The binder covers a varied stretch of peptide deformylase: a helix bearing aspartates and alanines, a neighboring patch of loops and short strands, and the target's C-terminal helix and tail. It is a 63-residue minibinder with three helices and a closing loop.

Target sequence: MFGDPVLREKSSSVKKVDNKTIKLIEDLEDTMRAASGVGIAANQIGVLKRVAVVDTGDGLIELINPKIIKKEGEIEQQEGCLSFYSLSCTIKRAEKISIITKNSKGKKVKINAEGLLARVIQHEIDHLNGVLIIDHASNEDRRKILLEMNELRKQYQEVKI

Starting binder: MSEAERVISYIEEKSKDASPEFKEKLELQKKVVSKGYNGALPLLFMIFLIMLKNGGKIFKFFP

Predicted structure:
């Protein structure tokens, strides 16, 4: 959950794509769809594995042990995050990227991405490294969002009891 | 009562008067919660509260 230490931890590589990894991919997709997101990393649901999913409108992309091998260009745009839904930050990202990743079939694939897809993939890889968009927020905006998240946390605790 | 069941009950109570469109969107959230995947519960609860505050509107991760 927001402010949860797992969001700051670096996720572990998947050694073998097995049924646990496939189940995780399914859970990530279900959670992303339920939250109306375009991407989600496993540590956002408390699983410290280097797994994420992305769908910017052209179908699901599965990311297992993704690595960016090439970056081109630079563009600033606003980003939100499912874990900090009320926060929007202007973030500088590479305009185009090439990545190597495994898919749920265990196959190593190369993906060339640009525009929104490139931005979302970089965002999710940051999550896997414990890097959050709140790191780019002003001190004032960070203070405000942390107060809001603390109130939501209290409401959650009341419900879970 | 499980944490998942408590979250589902809260969603249903707070969304009794919600539009049919909002309730339809909530069915997917309740399905994920009911699977007992506890790691997703705080995230989905936060998204529900934001939806309720914004009249049931849901926006994609990026504008």
């Amino acid at each position: 959950m927001f402010g949860d230490p797992v969001l700051r931890e670096k996720s572990s590589s998947v050694k073998k794509v097995d049924n646990k990894t496939i189940k995780l991919i399914e859970d990530l997709e279900d959670t992303m769809r339920a939250a109306s997101g375009v991407g989600i990393a496993a540590n956002q649901i408390g699983v410290l594995k280097r797994v994420a999913v992305v769908d910017t409108g052209d179908g699901l992309i599965e990311l297992i042990n993704p690595k960016i091998i090439k970056k081109e260009g630079e563009i600033e745009q606003q980003e939100g995050c499912l874990s900090f839904y009320s926060l929007s930050c202007t973030i500088k990202r590479a305009e185009k990227i090439s990545i190597i990743t495994k898919n749920s079939k265990g196959k190593k694939v190369k993906i060339n991405a640009e525009g929104l897809l490139a931005r979302v993939i970089q965002h999710e890889i940051d999550h896997l490294n414990g890097v959050l968009i709140i790191d780019h927020a002003s001190n004032e905006d960070r203070r405000k969002i942390l107060l809001e998240m603390n109130e939501l946390r209290k409401q959650y605790q009341e419900v879970k009891i | 009562m499980s944490e998942a069941e408590r979250v589902i009950s809260y969603i249903e109570e707070k969304s009794k008067d919600a539009s049919p469109e909002f309730k339809e969107k909530l069915e997917l959230q309740k399905k994920v919660v009911s699977k007992g995947y506890n790691g997703a519960l705080p995230l989905l609860f936060m998204i529900f509260l934001i939806m309720l505050k914004n009249g049931g509107k849901i926006f994609k991760f990026f504008p």

All structures and outcomes here are computed rather than measured, with each effect found by comparing predicted interfaces. Target residues are labelled as such, and all others belong to the binder.

## Round 1: Third helix

Problem: What happens with methionine in place of Ala40 and phenylalanine in place of both Leu43 and Ile47?

Solution: Predicted binding is weaker, and the starting design stays. Leu43 and Ile47 originally rest against target Leu82. The variant cannot be placed reliably, perhaps because three larger side chains crowd the interface.

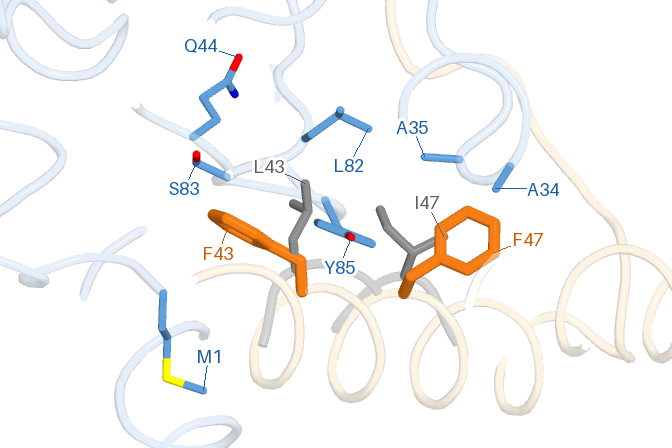
Phenylalanines at 43 and 47 near target Ala35 and Leu82, with old side chains gray, new ones orange and target residues blue. The close-ups each come from a single predicted structure, whose polar contacts are dashed; some don't hold up in repeat predictions, and the text doesn't count them.

## Round 2: Position 47

Problem: How does threonine in place of Ile47 fare?

Solution: It ranks higher and becomes the running best. Threonine keeps the contact with target Ala35 but gives up target Leu82 and Tyr85, while Lys31 gains a salt bridge to target Asp30. A smaller, more polar side chain may let the helices settle better.

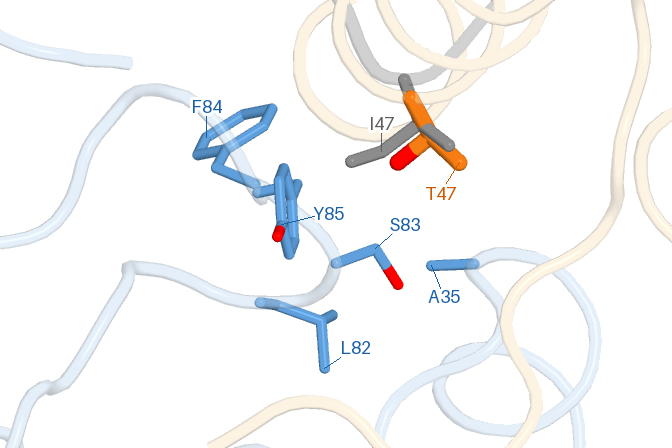
Threonine in place of Ile47, with target Ala35, Leu82 and Tyr85.

## Round 3: Positions 43 and 59

Problem: What about isoleucine in place of Leu43 and tryptophan in place of Phe59?

Solution: The calculation disfavors the pair. Both old residues only graze the target, as does Trp59. Ile43 packs against target Thr31 and Gln44, but Lys31 loses its salt bridge and Lys25 its hydrogen bond to target Arg33, which may outweigh the gain.

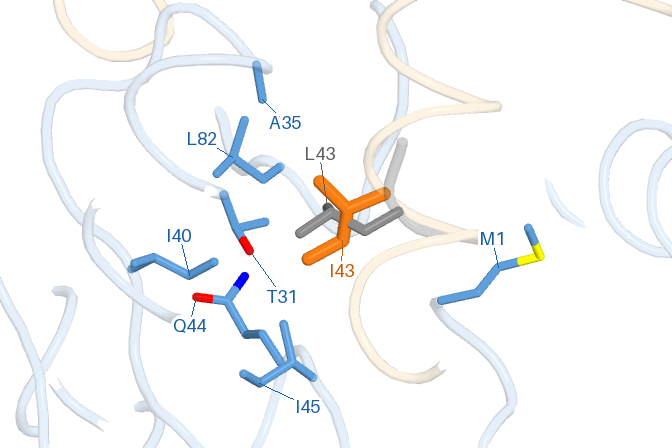
Isoleucine in place of Leu43, with target Thr31 and Gln44.

## Round 4: Positions 40 and 62

Problem: What follows from phenylalanine in place of Ala40 and tryptophan in place of Phe62?

Solution: The design ranks lower. Ala40 only brushes target Ile45, and Phe62 target Val38 and Gly80. The variant has no dependable placement, so light contact may not mean spare room.

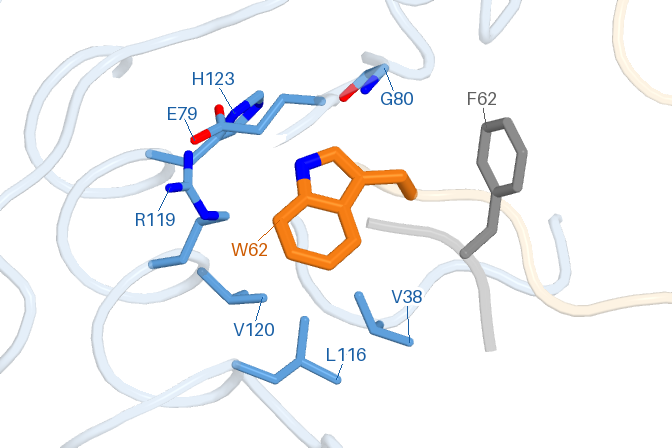
Tryptophan in place of Phe62, with target Val38 and Gly80.

## Round 5: Positions 46 and 47

Problem: How do leucine in place of Met46 and tyrosine in place of Thr47 fare?

Solution: Predicted binding is far weaker. Met46 lies against target Met1 and Leu152, and Thr47 against target Ala35, but their replacements' contacts are uncertain. A size limit at 47 would fit rounds 1 and 2, though leucine may share the blame.

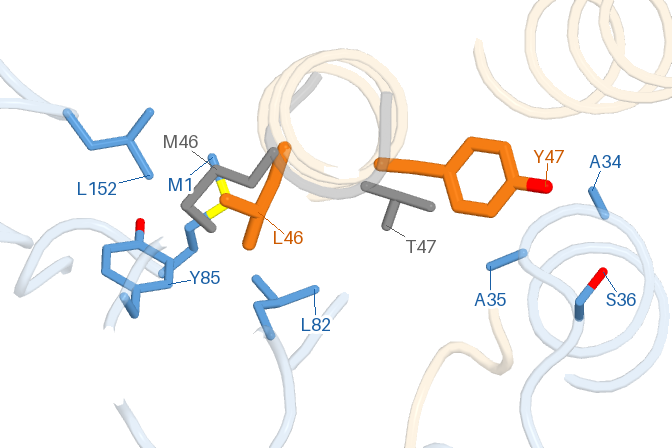
Leucine at 46 and tyrosine at 47, with target Met1, Ala35 and Leu152.

## Round 6: Position 32

Problem: What does lysine in place of Val32 do?

Solution: It is predicted to weaken binding greatly, and no reliable complex emerges. Val32 sits against target Asp30 and Thr31. Despite the nearby negative charge, this spot seems to suit a compact nonpolar group better than a long, positive one.

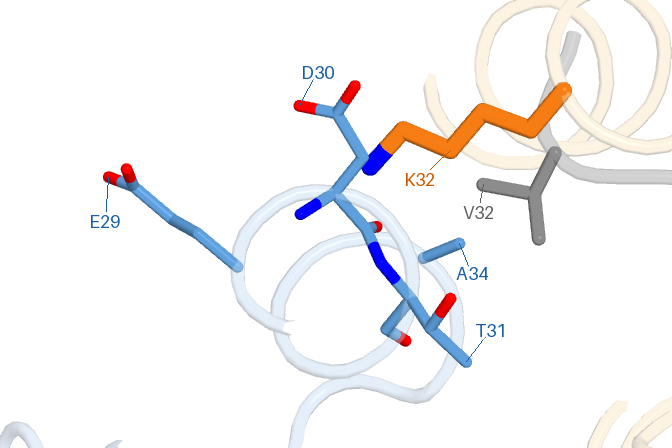
Lysine in place of Val32, overlaid on the earlier pose beside target Asp30 and Thr31.

## Round 7: Positions 6 and 59

Problem: What about serine in place of Arg6 and tyrosine in place of Phe59?

Solution: The pair ranks lower. Arg6 hydrogen-bonds to the backbone of target Lys160 and Ile161, whereas serine hardly reaches that tail. Either ring at 59 just grazes target Ser36, making the lost arginine the likelier cause.

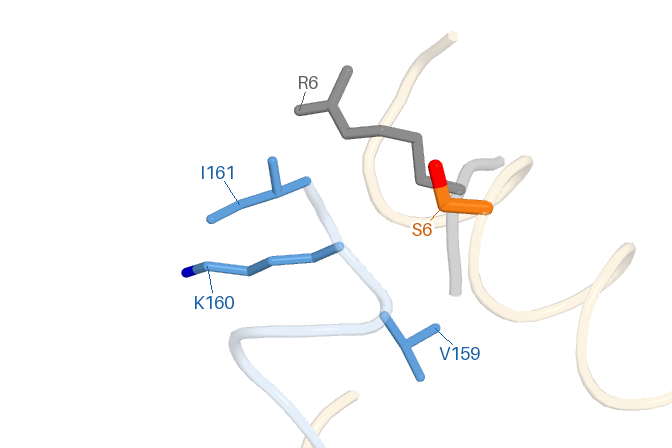
Serine in place of Arg6, with target Val159, Lys160 and Ile161.

## Round 8: Positions 35, 40 and 41

Problem: What happens with alanine in place of Lys35, tryptophan in place of Ala40 and phenylalanine in place of Leu41?

Solution: The calculation strongly disfavors them and finds no convincing arrangement. Alanine cannot keep Lys35's salt bridges to target Asp27 and Asp30. Added bulk at 40, or at 41 where leucine meets target Tyr156, may also contribute.

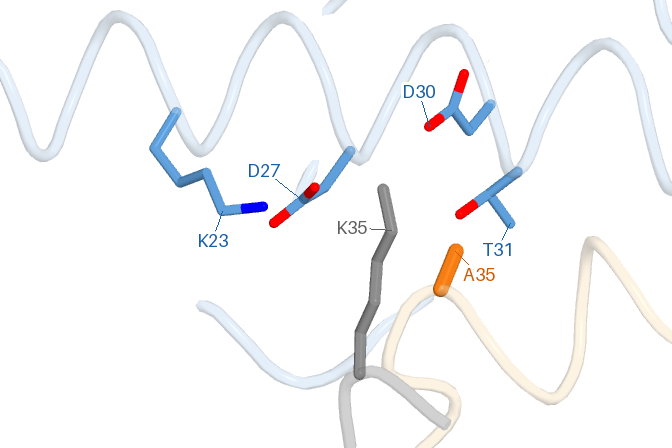
Alanine in place of Lys35, overlaid on the earlier pose beside target Asp27 and Asp30.

## Round 9: Positions 28 and 62

Problem: How do lysine in place of Leu28 and leucine in place of Phe62 fare?

Solution: The design ranks far lower, with its position unresolved. Leu28 covers target Arg33 and Ala34, while Phe62 makes little contact. Putting a positive charge beside the target's arginine is a plausible cost, though it is not tested alone.

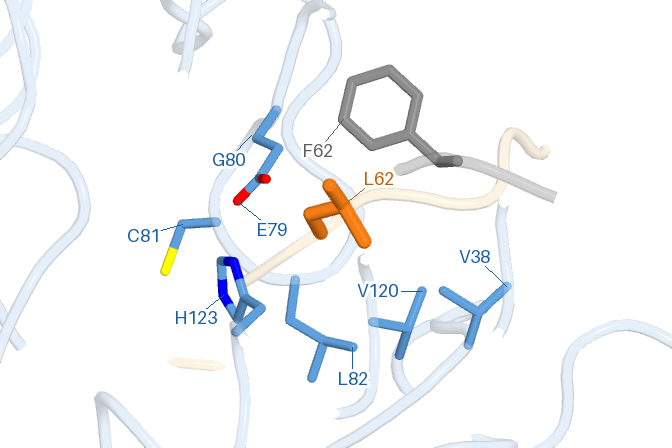
Leucine in place of Phe62, overlaid on the earlier pose beside target Val38 and Gly80.

## Round 10: Positions 29, 46 and 63

Problem: What follows from isoleucine in place of Gln29, phenylalanine in place of Met46 and leucine in place of Pro63?

Solution: Predicted binding is stronger, giving a new running best with a shifted pose. Pro63 has no steady contact, but Leu63 packs against target Glu79, Arg119, Val120 and His123, and its backbone hydrogen-bonds to target Gly80 and His123. Unlike proline, leucine has a backbone NH to donate.

Phe46 adds target Tyr85 and Tyr156 to methionine's contacts, and Ile29 stays on target Ala34 without glutamine's hydrogen bond. Any of the three could contribute.

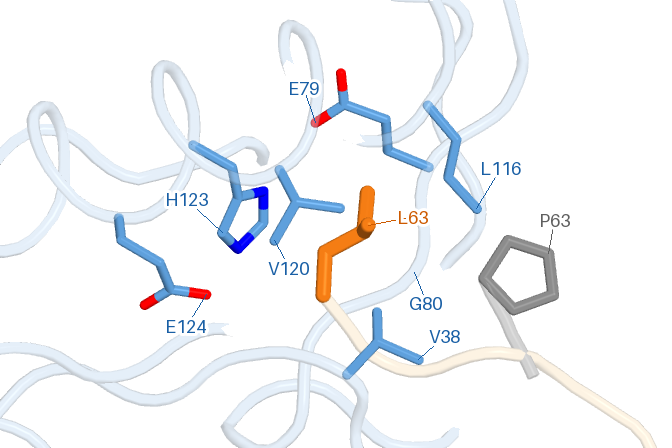
Leucine in place of Pro63 near target Gly80 and His123, with the old binder overlaid on the new pose.

## Round 11: Positions 3 and 49

Problem: What about valine in place of Glu3 and aspartate in place of Leu49?

Solution: Predicted binding is about the same, so the running best stays. Valine loses glutamate's hydrogen bond to target Tyr156. Asp49 bonds to target Tyr85 and Gln155 where leucine made little contact, so the effects may cancel.

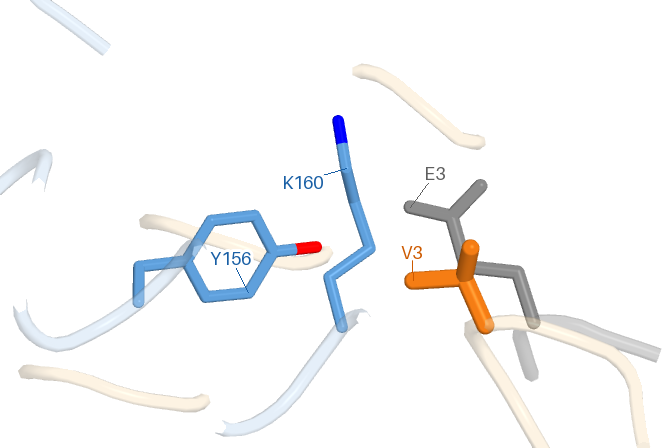
Valine in place of Glu3, with target Tyr156 and Lys160.

## Round 12: Positions 29, 35 and 63

Problem: What happens with valine in place of Ile29, glutamate in place of Lys35 and alanine in place of Leu63?

Solution: Together they are predicted to weaken binding. Glu35 trades two salt bridges for a like charge near target Asp30, and Val29 scarcely reaches target Ala34. Ala63 exchanges leucine's broad packing for target Ile40, bonding to target Gly39 instead of Gly80. Repulsion and reduced packing may both matter.

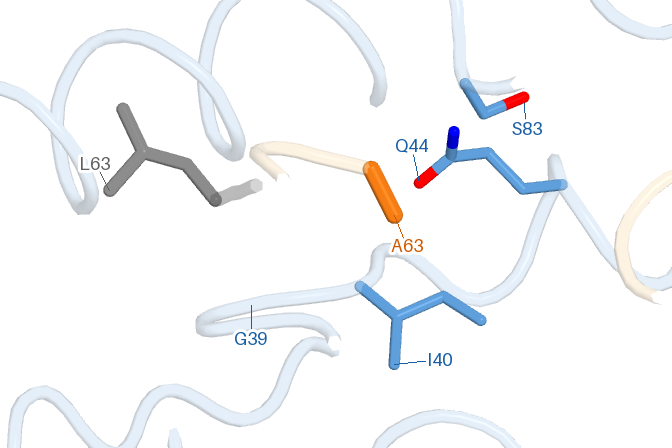
Alanine in place of Leu63 near target Gly39 and Ile40, with the old binder overlaid on the new pose.

## Round 13: Positions 3 and 46

Problem: How do arginine in place of Glu3 and glycine in place of Phe46 fare?

Solution: The calculation favors the pair, which joins the running best. Arg3 leaves target Tyr156 and Lys160 for target Ile161. Gly46 gives up the ring's packing but forms a backbone hydrogen bond to target Tyr156. Arg6 and Val7 also gain contacts at the target's C-terminal end, suggesting a closer fit there, though neither mutation is isolated.

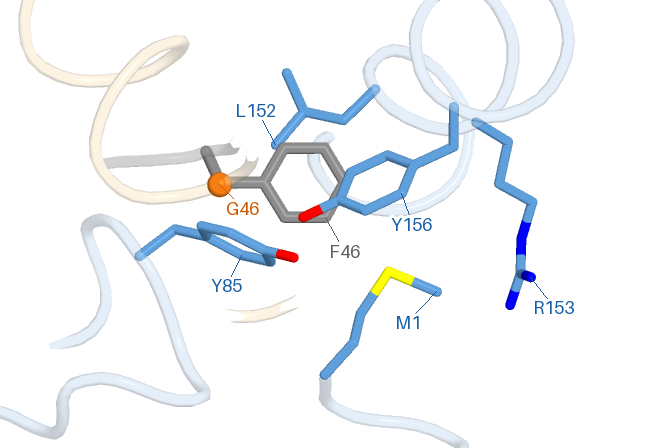
Glycine in place of Phe46, with target Tyr85, Leu152 and Tyr156.

## Round 14: Position 41

Problem: What does arginine in place of Leu41 do?

Solution: Predicted binding is much weaker. Leu41 only brushes target Ile161 and the variant has no trustworthy pose, so contacts do not explain the result. A charge here might disturb the binder's own packing.

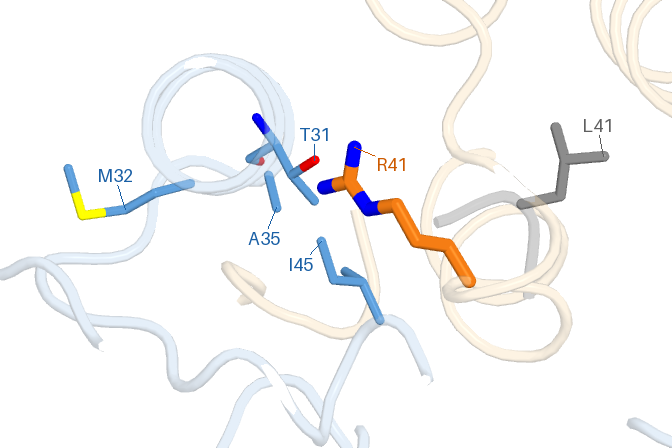
Arginine in place of Leu41, overlaid on the earlier pose with target Thr31 and Ile45.

## Round 15: Position 7

Problem: What about isoleucine in place of Val7?

Solution: It ranks lower. Both residues pack against target Ile161, and Tyr37 even gains a hydrogen bond to target Asp27. The contacts offer no clear reason for the drop.

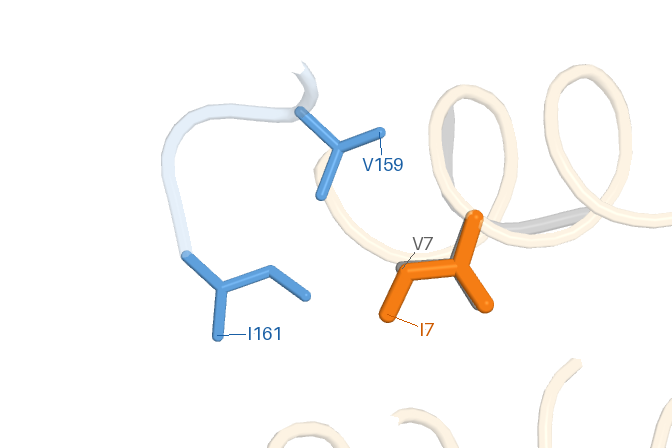
Isoleucine in place of Val7, with target Val159 and Ile161.

## Round 16: Position 62

Problem: How does isoleucine in place of Phe62 fare?

Solution: The ranking is essentially unchanged, and phenylalanine stays. Isoleucine keeps the contact with target Glu79 and adds target Val38, Val120 and His123. More contacts need not mean stronger predicted binding.

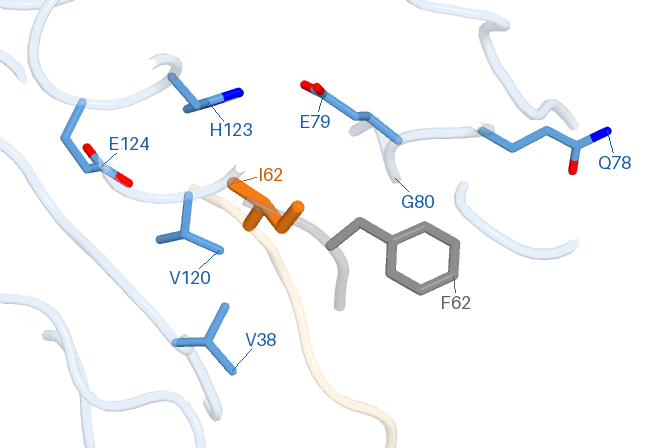
Isoleucine in place of Phe62, with target Val38, Glu79, Val120 and His123.

## Round 17: Position 6

Problem: What does leucine in place of Arg6 do?

Solution: It is predicted to weaken binding. Arg6 now hydrogen-bonds to the backbone of target Val159 and Lys160, which leucine only skims. Together with serine in round 7, this suggests that the position needs both reach and hydrogen-bond donors.

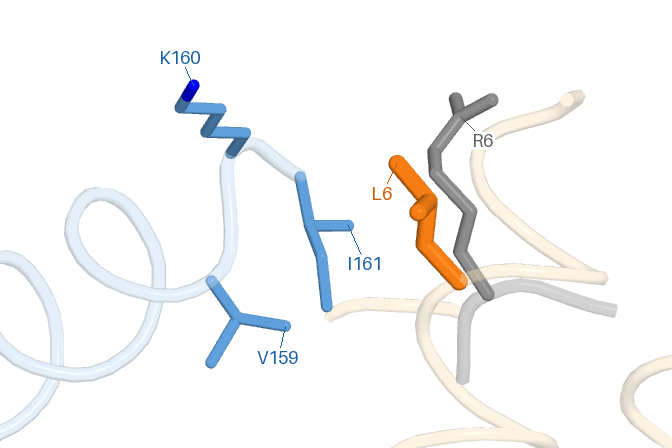
Leucine in place of Arg6, with target Val159, Lys160 and Ile161.

## Round 18: Positions 10 and 25

Problem: What happens with phenylalanine in place of both Tyr10 and Lys25?

Solution: The design ranks far lower and cannot be positioned with confidence. Tyr10 rests on target Glu158 and Val159, while Lys25 hydrogen-bonds to target Ser36 and the backbone of target Arg33 and Ala34. A phenyl ring cannot make those bonds, though losing tyrosine's hydroxyl may matter too.

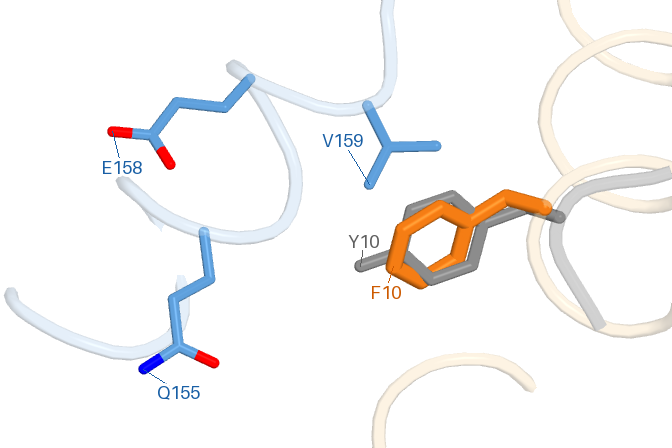
Phenylalanine in place of Tyr10, with target Gln155, Glu158 and Val159.

## Round 19: Positions 46, 47 and 63

Problem: What follows from methionine in place of Gly46, isoleucine in place of Thr47 and proline in place of Leu63?

Solution: Restoring these starting residues is disfavored by the calculation. Met46 and Ile47 add packing, but the backbone bonds from 46 to target Tyr156 and from 63 to target Gly80 disappear, as do Arg6's bonds to the tail. The packing apparently fails to compensate.

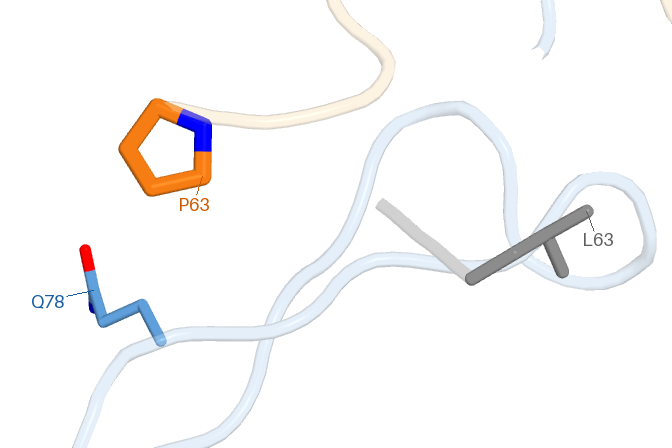
Proline in place of Leu63 near target Gln78, with the old binder overlaid on the new pose.

## What this target wants

The overall best is the round 13 design, whose predicted interface is confident and ranks far higher than the starting one. It carries Thr47 from round 2, Ile29 and Leu63 from round 10, and Arg3 and Gly46 from round 13.

Final binder: MSRAERVISYIEEKSKDASPEFKEKLELIKKVVSKGYNGALPLLFGTFLIMLKNGGKIFKFFL

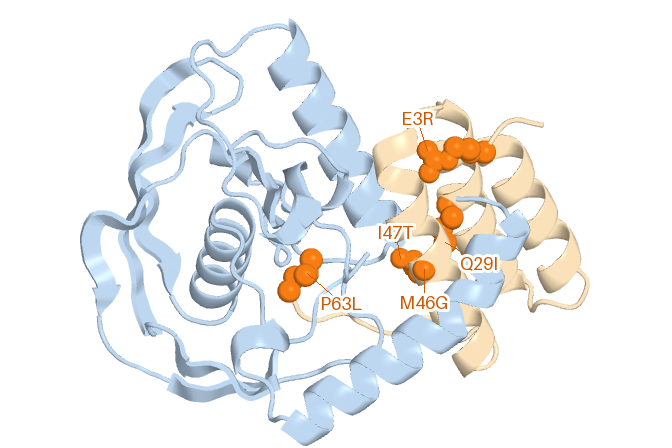
The final complex, with the target pale blue, the binder pale orange and side chains that differ from the start as orange spheres.

Along the target helix from Asp27 to Ala35, the predictions favor nonpolar packing by the binder's Leu28, Ile29, Val32 and Leu44. Lysines flank this patch, with Lys25 donating hydrogen bonds and Lys35 pairing with target Asp30. At 47, threonine is favored over the larger isoleucine.

At the target's C-terminal end, they favor a long hydrogen-bond donor at 6 and valine over isoleucine at 7, with Tyr10, Phe45 and Leu49 supplying further packing. Arg3 and Gly46 are favored as a pair. The best design also ends in a leucine whose backbone bonds to target Gly80, although that position never changes alone.

The predictions argue against lysine at 32, arginine at 41 and removing Arg6. Less certainly, since these come with other mutations, they also disfavor bulky residues at 40, aromatic rings at 47, lysine at 28 and losing the lysines at 25 and 35.